Side-chain replacements in an antibody Fv directed at an XRE family transcriptional regulator

A surface rich in carboxylates and amides is a difficult one to bind, because each polar group that gives up water needs a suitable partner in return. The site considered here, on an XRE family transcriptional regulator, is largely of this kind, with scattered aliphatic and aromatic side chains offering nonpolar contact. All structures and binding effects described below are predicted by computation, and none is measured.

The target sequence, possibly a single domain of the protein: MSIKAKTKGFIKIKGINLTSYATLKGTSKSNLHQKIIKDKIYLKDLVELCSEYNCRVSIIDNRTDKELVSYNEYDINPAMDPADKEQQ

The starting Fv: VH: EVQLVESGAEVKKPGASVKVSCKASGYTFIYPTIHWVRQAPGQRLEWMGWIKPKTGSTKYSQKFQDRVTITRDTSASTAYMELSSLRSEDTAIYYCARERGPGRRLTGGSNSGALLYWGQGTLVTVSS VL: QSALTQPASVSGSPGQSITISCTGTSSDIVSGYGVSWFQQHPGKAPKLMLYDVSKRPSGVSSRFSGSKSGNTASLTISGLQAEDEADYYCSSYTITDKWVFGGGTKLTVL

Co-folded model of the target and the binder:
Amino acid sequence: MSIKAKTKGFIKIKGINLTSYATLKGTSKSNLHQKIIKDKIYLKDLVELCSEYNCRVSIIDNRTDKELVSYNEYDINPAMDPADKEQQ
Amino acid sequence: EVQLVESGAEVKKPGASVKVSCKASGYTFIYPTIHWVRQAPGQRLEWMGWIKPKTGSTKYSQKFQDRVTITRDTSASTAYMELSSLRSEDTAIYYCARERGPGRRLTGGSNSGALLYWGQGTLVTVSS
Amino acid sequence: QSALTQPASVSGSPGQSITISCTGTSSDIVSGYGVSWFQQHPGKAPKLMLYDVSKRPSGVSSRFSGSKSGNTASLTISGLQAEDEADYYCSSYTITDKWVFGGGTKLTVL
């Protein structure tokens, strides 16, 4: 199964309307689809898509099944948000 | 330093509309999702909907979807909740609340459950 | 209407531990991920005590802990203090990106 097939699979699972998302991004459905087919969906693009639909991109350690790092839209411009503190 | 300041109390007649504002400060307005939650006197908290300020995308509670409109003005760092066709049972305190941002930490992505910052509440009274 | 079920009231004495339960009424509500707990004193806005079942925001005492088993999330308060007397609400985020609250639990400290 290819990266593009898994990207399309995610879109289907979340019920993402590609036309609606393309409108939010200021582009066409056709242009967005071409990015998927041509493997032009980079990490930034995936992070933005996931964030709009309440998902995140994570790197998980295979041995521990522990999330080591996750990416969100704040990481696109890290100077734009105040630090939120977390005691864990 | 994150603050959400809501507009003042309002008194309305049945059938009217009300629009409550929520002015945000101390952070980058466009990224965290903003929710609206109400509480009638002596009653439970009741979720009304959310807005993603970056895109303007909204989701509404089924109970309110026909009467509520949530909007924002990014240049004013302000979210709005408008409730139409008011009834006496809409008498409540209306809160805006912001989700916790992921901040600068390595892990922890979803903040959808963490309403960390709350406005002071806006009392809307609907009486004939 | 789908809602999270909480006991109407619980009570305890200073120094004791108490647990407040939160049980879903449908599979979308009971997924258990994203369960949050709020404390509300009279006349005040709610305060987030726990999110994502067991995580504490900065400034929340370690006396507050959370867990989940099956379709029930739990808030445990150890070492009860007078200021813990308040209403407590659970909430959950559904797979359809909607939010629900429980009916609330009044905690009395005797």

Numbering is sequential along each chain and follows no antibody scheme. Antibody residues are marked VH or VL, and unmarked residues belong to the target. Each candidate is built from and compared with the reference, the best design so far.

1. VH p.Arg104Leu gives a poorer predicted binder. The original arginine, in CDR-H3, holds no persistent contact, and the candidate cannot be placed reliably on the target. Contacts therefore offer no explanation, although a positive charge may be useful near so acidic a surface.

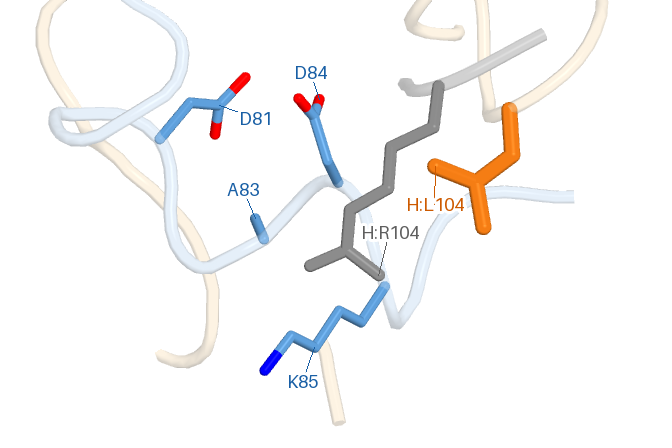
VH p.Arg104Leu near target Asp81 and Asp84, with the old side chain gray, the new one orange and target residues blue. In every panel, a dashed line is a polar contact in that particular model; the discussion ignores those that don't recur across predictions.

2. With VH p.Ser57Glu, computed binding goes down sharply. The CDR-H2 serine donates a hydrogen bond to Glu52, whereas the candidate has no dependable binding geometry. A carboxylate cannot donate that bond and probably repels Glu52.

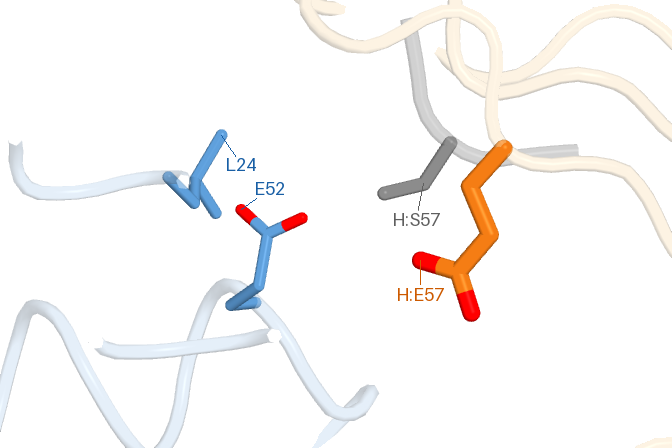
VH p.Ser57Glu beside target Leu24 and Glu52.

3. VH p.Thr28Trp/p.Arg104Met/p.Arg105Leu comes out behind in the prediction. In the reference, VH Thr28 of CDR-H1 grazes Met80 and Asp81, and VH Arg105 grazes Glu86. The candidate's placement is uncertain. Losing positive charge from CDR-H3 is again a plausible cause, but the three replacements cannot be separated.

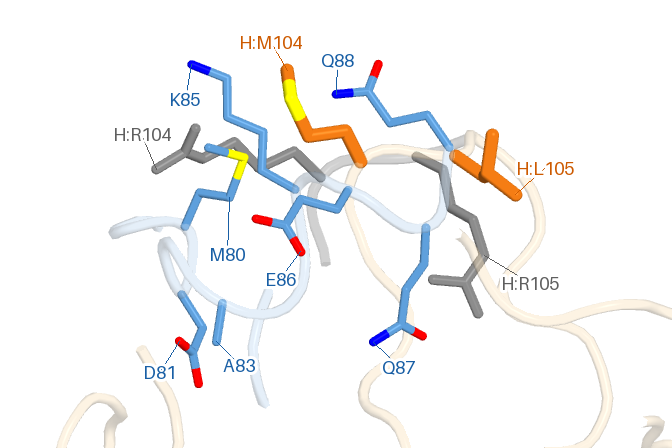
VH p.Arg104Met/p.Arg105Leu near target Asp81, Lys85 and Glu86.

4. VH p.Lys52Gln is predicted to diminish binding greatly. The CDR-H2 lysine lies against Glu52 and hydrogen-bonds to Asn54, and with glutamine no trustworthy complex emerges. Since glutamine can still donate hydrogen bonds, the lysine's charge or reach seems to matter.

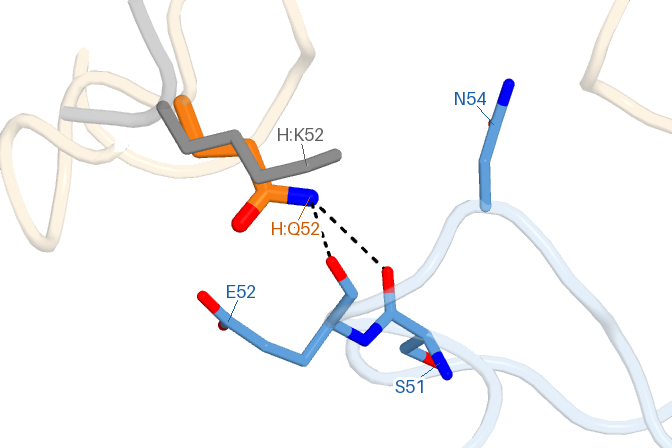
VH p.Lys52Gln with target Ser51, Glu52 and Asn54.

5. For VH p.Thr28Tyr/p.Lys52Ala, the modelled interaction gets much weaker, and the docking is again unresolved. Alanine removes the side chain that meets Glu52 and Asn54, in keeping with candidate 4, though the bulky tyrosine near Met80 may contribute.

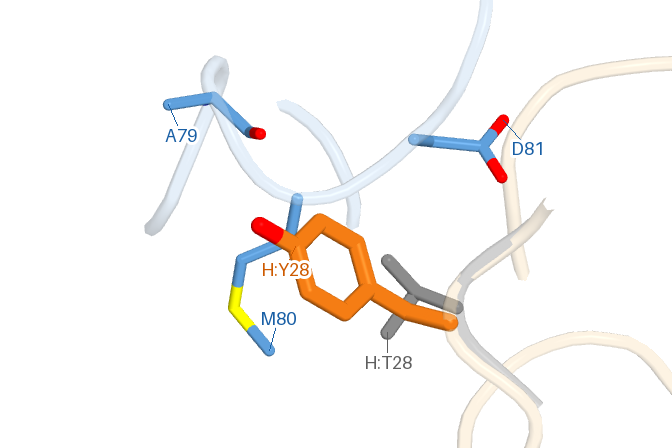
VH p.Thr28Tyr, overlaid on the reference complex, near target Met80 and Asp81.

6. VL p.Tyr93Trp is predicted to boost binding. The CDR-L3 tyrosine hydrogen-bonds to Asn54, while tryptophan makes no lasting contact, so the interface does not explain the gain. The larger ring might support neighbouring loops. This candidate becomes the reference.

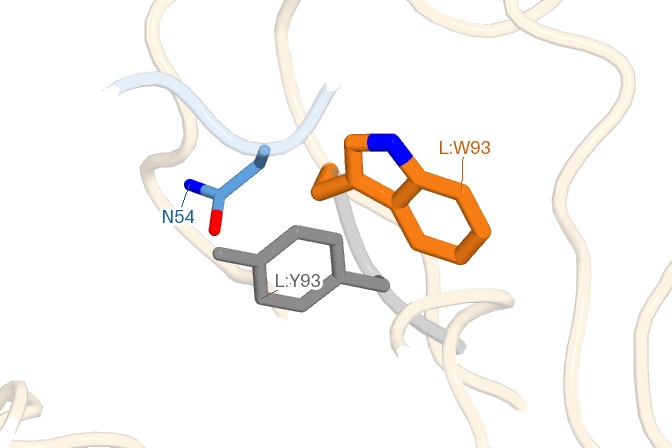
VL p.Tyr93Trp near target Asn54.

7. VH p.Thr107Ile/VL p.Thr96Ile leaves computed binding essentially unchanged. In CDR-H3, isoleucine keeps the threonine's contact with Glu67 but loses Leu68, and VH Arg105 now meets Gln88. The CDR-L3 isoleucine only brushes Lys14 and its neighbours, so the added hydrophobicity apparently finds little to bury.

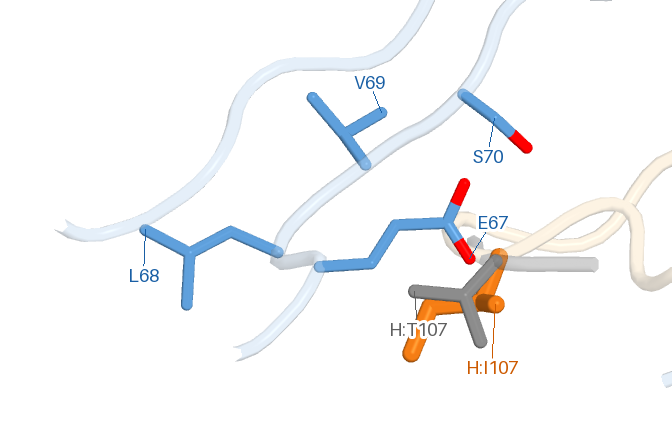
VH p.Thr107Ile beside target Glu67 and Leu68.

8. VH p.Thr107Val/VL p.Pro57Thr comes out about level in the prediction. Valine, similar in shape to threonine, retains Glu67 and Leu68 and adds Val69. VL position 57, in CDR-L2, engages the target in neither form. The hydroxyl of VH Thr107 thus appears dispensable.

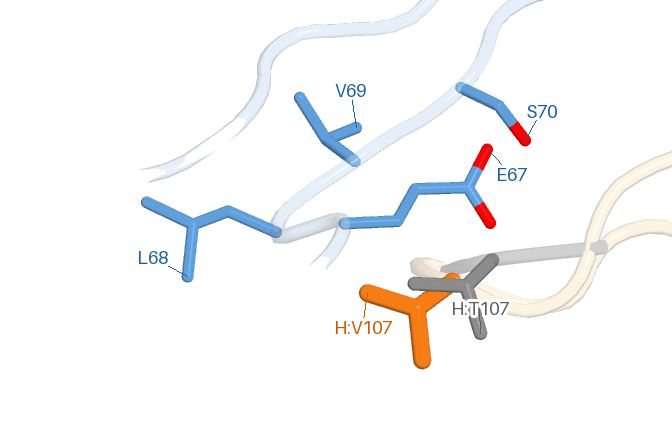
VH p.Thr107Val along target Glu67, Leu68 and Val69.

9. With VH p.Gly108Asp, the modelled interaction stays much the same. The glycine's backbone hydrogen bonds to Glu67 and Ser70 give way to glancing contact with Ser70 and Asn72, and VH Gly101 loses its bond to Asp84. A new contact between VH Thr107 and Val69 may partly compensate.

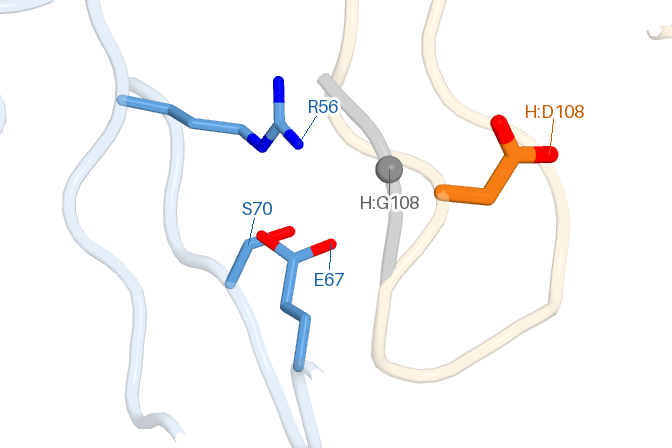
VH p.Gly108Asp near target Arg56, Glu67 and Ser70.

10. VH p.Pro32Val/p.Lys52Arg/p.Arg98Tyr makes little difference to predicted binding. Arginine at VH 52 trades hydrogen bonds with Ser51 and Asn54 for salt bridges with Glu52 and Glu73. Meanwhile, tyrosine forfeits the VH Arg98 salt bridge to Asp84, and valine loses a faint contact with Tyr74. Gains and losses may cancel, but the result suggests that VH 52 accepts either long cation.

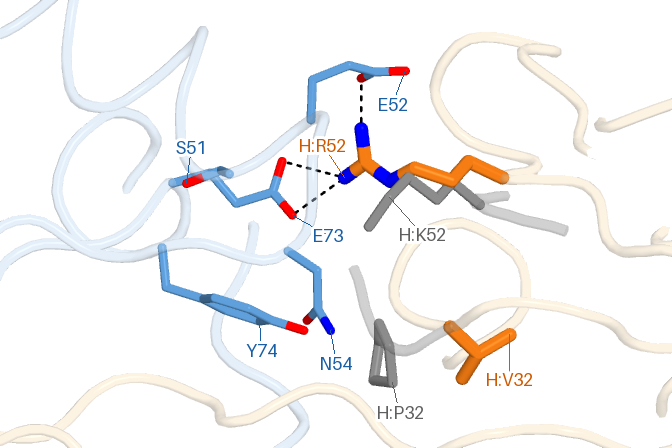
VH p.Lys52Arg/p.Pro32Val with target Glu52, Asn54, Glu73 and Tyr74.

11. VH p.Pro102Arg/p.Leu106Pro is neither a better nor a poorer predicted binder. Arginine only skims Asn72 and Tyr74, against which the original proline rests. The new proline loses the leucine's contact with Val69 but preserves the main-chain hydrogen bond to Ser70, which may matter more than the side chain.

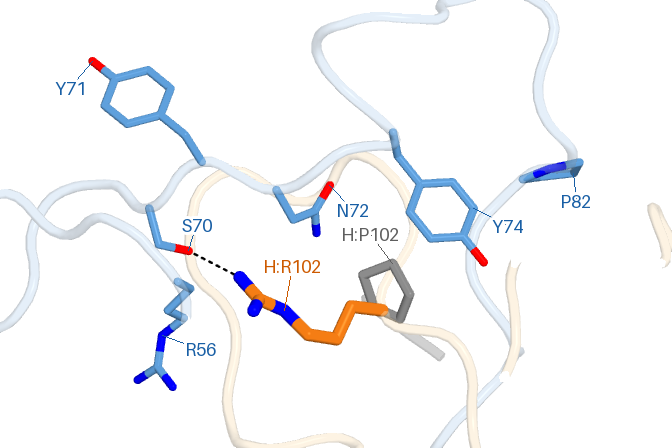
VH p.Pro102Arg near target Asn72 and Tyr74.

12. With VH p.Ser57His/p.Gly101Ala, computed binding goes up markedly. Histidine keeps the hydrogen bond to Glu52 and lays its ring against Leu24, Glu52 and Tyr53, supplying both a polar partner and a surface for packing. Alanine adds a bond between its own backbone and that of Asp84. Elsewhere, VH Thr28 bonds to Asp81 and VH Arg105 forms a salt bridge with Glu86. This comparison cannot apportion the credit, and both replacements enter the reference.

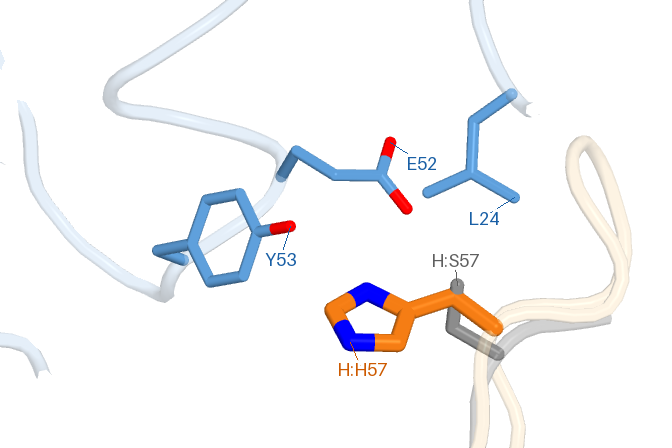
VH p.Ser57His with target Leu24, Glu52 and Tyr53.

13. VH p.Tyr31Arg/p.Ser112Gln/p.Tyr117Arg has no appreciable effect on computed binding. Arginine at VH 31 keeps Tyr74 but loses Glu73, glutamine meets Asn54 as serine does, and VH 117 gives up a marginal contact with Asp84. The Fv shifts, losing the VH Thr28 bonds to Asp81. Extra positive charge is evidently no guarantee of a predicted gain.

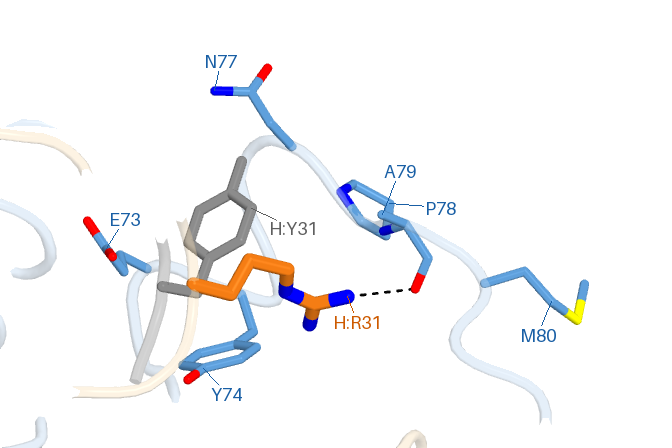
VH p.Tyr31Arg near target Glu73, Tyr74 and Asn77.

14. VH p.Arg105Lys/VL p.Val30Leu/VL p.Arg56Leu is a better predicted binder. None of the new side chains holds a stable contact: the VH Arg105 links to Asp84 and Glu86 disappear, as do the CDR-L2 bonds from VL Arg56 to Gln87, while VL 30 in CDR-L1 stays uninvolved. Instead, VH Tyr31 bonds to Asn77, VH Ala101 meets Tyr74 and VH Pro102 regains Asn72. The benefit may come from this resettling, though no single replacement can be credited. All three are carried forward.

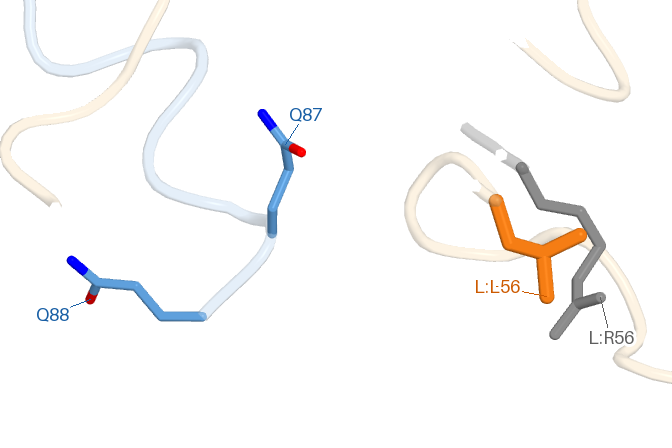
VL p.Arg56Leu near target Gln87 and Gln88.

15. VH p.Thr28Asn/p.His57Ser comes out far behind in the prediction. Serine still bonds to Glu52 but lacks the ring's contacts with Leu24 and Tyr53. At VH 28, the backbone hydrogen bond to Asp81 fades to a light touch. Either loss could be responsible.

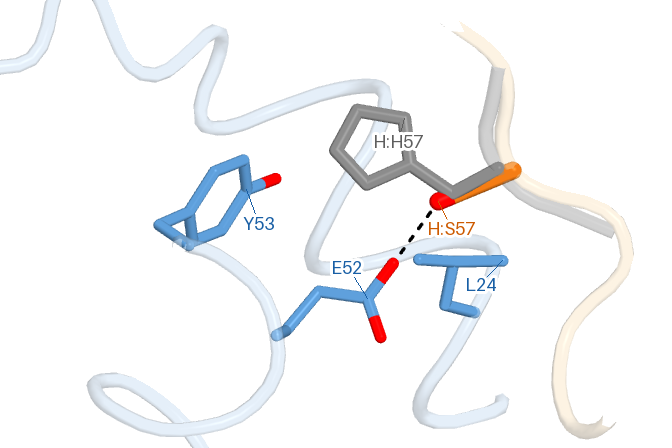
VH p.His57Ser beside target Leu24, Glu52 and Tyr53.

16. With VH p.His57Ser alone, the modelled interaction gets much weaker. The Glu52 hydrogen bond again survives, and new contacts from VH Arg104 to Tyr74 and Asp75 do not make up the deficit. This isolates the histidine's contribution, which most likely lies in the packing of its ring.

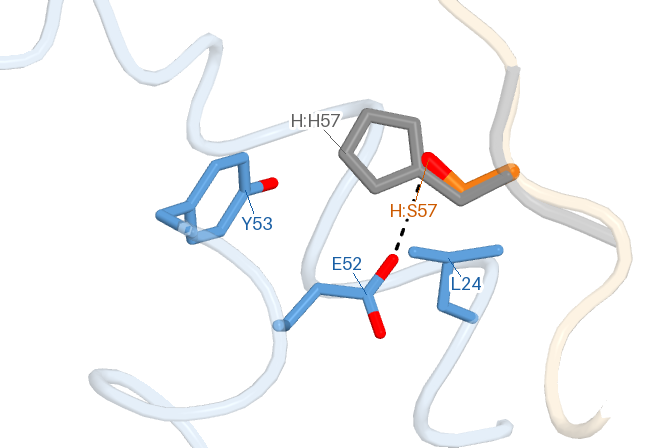
VH p.His57Ser as a single replacement, with target Leu24, Glu52 and Tyr53.

17. VH p.Arg100Lys/VL p.Trp99Leu is predicted to diminish binding. Lysine gains a salt bridge to Glu86, where the arginine only grazes Asp84. However, leucine loses the tryptophan's contact with Asn54, and nearby VL Ile95 lets go of Ile13 and Lys14. Disruption of CDR-L3 plausibly outweighs the new ion pair, although neither replacement is tested alone.

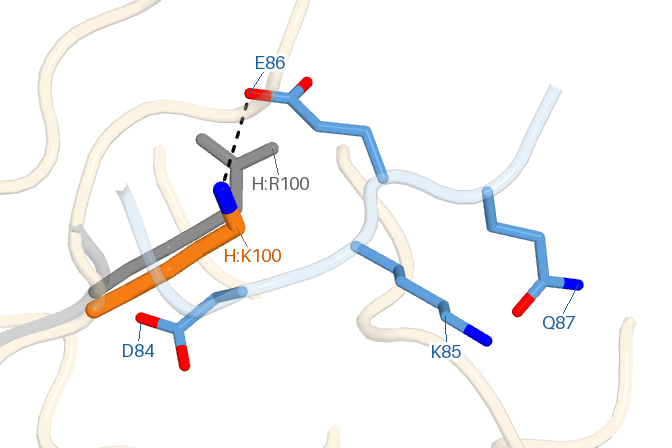
VH p.Arg100Lys near target Asp84 and Glu86.

The best design overall is candidate 14, a far better predicted binder than the starting Fv, with a confidently modelled interface. It carries VH p.Ser57His/p.Gly101Ala/p.Arg105Lys and VL p.Val30Leu/p.Arg56Leu/p.Tyr93Trp.

Its sequence: VH: EVQLVESGAEVKKPGASVKVSCKASGYTFIYPTIHWVRQAPGQRLEWMGWIKPKTGHTKYSQKFQDRVTITRDTSASTAYMELSSLRSEDTAIYYCARERAPGRKLTGGSNSGALLYWGQGTLVTVSS VL: QSALTQPASVSGSPGQSITISCTGTSSDILSGYGVSWFQQHPGKAPKLMLYDVSKLPSGVSSRFSGSKSGNTASLTISGLQAEDEADYYCSSWTITDKWVFGGGTKLTVL

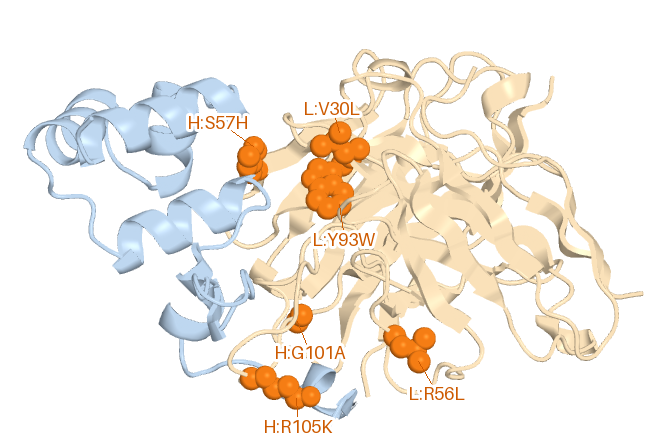
The final complex, with the target pale blue, the Fv pale orange and side chains that differ from the start as orange spheres.

The predictions favor, above all, a close fit of CDR-H2 around Glu52. This means a long cation at VH 52 and, at VH 57, a histidine that bonds to Glu52 while covering Leu24 and Tyr53, with VH Thr55 alongside. In CDR-L3 they favor tryptophan at VL 93 and probably at VL 99, while VL Ile95 and VL Asp97 hold Lys14. VH Tyr31, Ala101 and Pro102 surround Tyr74, VH Arg98 pairs with Asp84, and the backbone of VH 106 bonds to Ser70, although these regions tolerate several replacements. The predictions disfavor an acid or a return to serine at VH 57, a neutral side chain at VH 52, and a hydrophobic one in place of VH Arg104. New salt bridges or extra nonpolar surface do not by themselves ensure stronger predicted binding.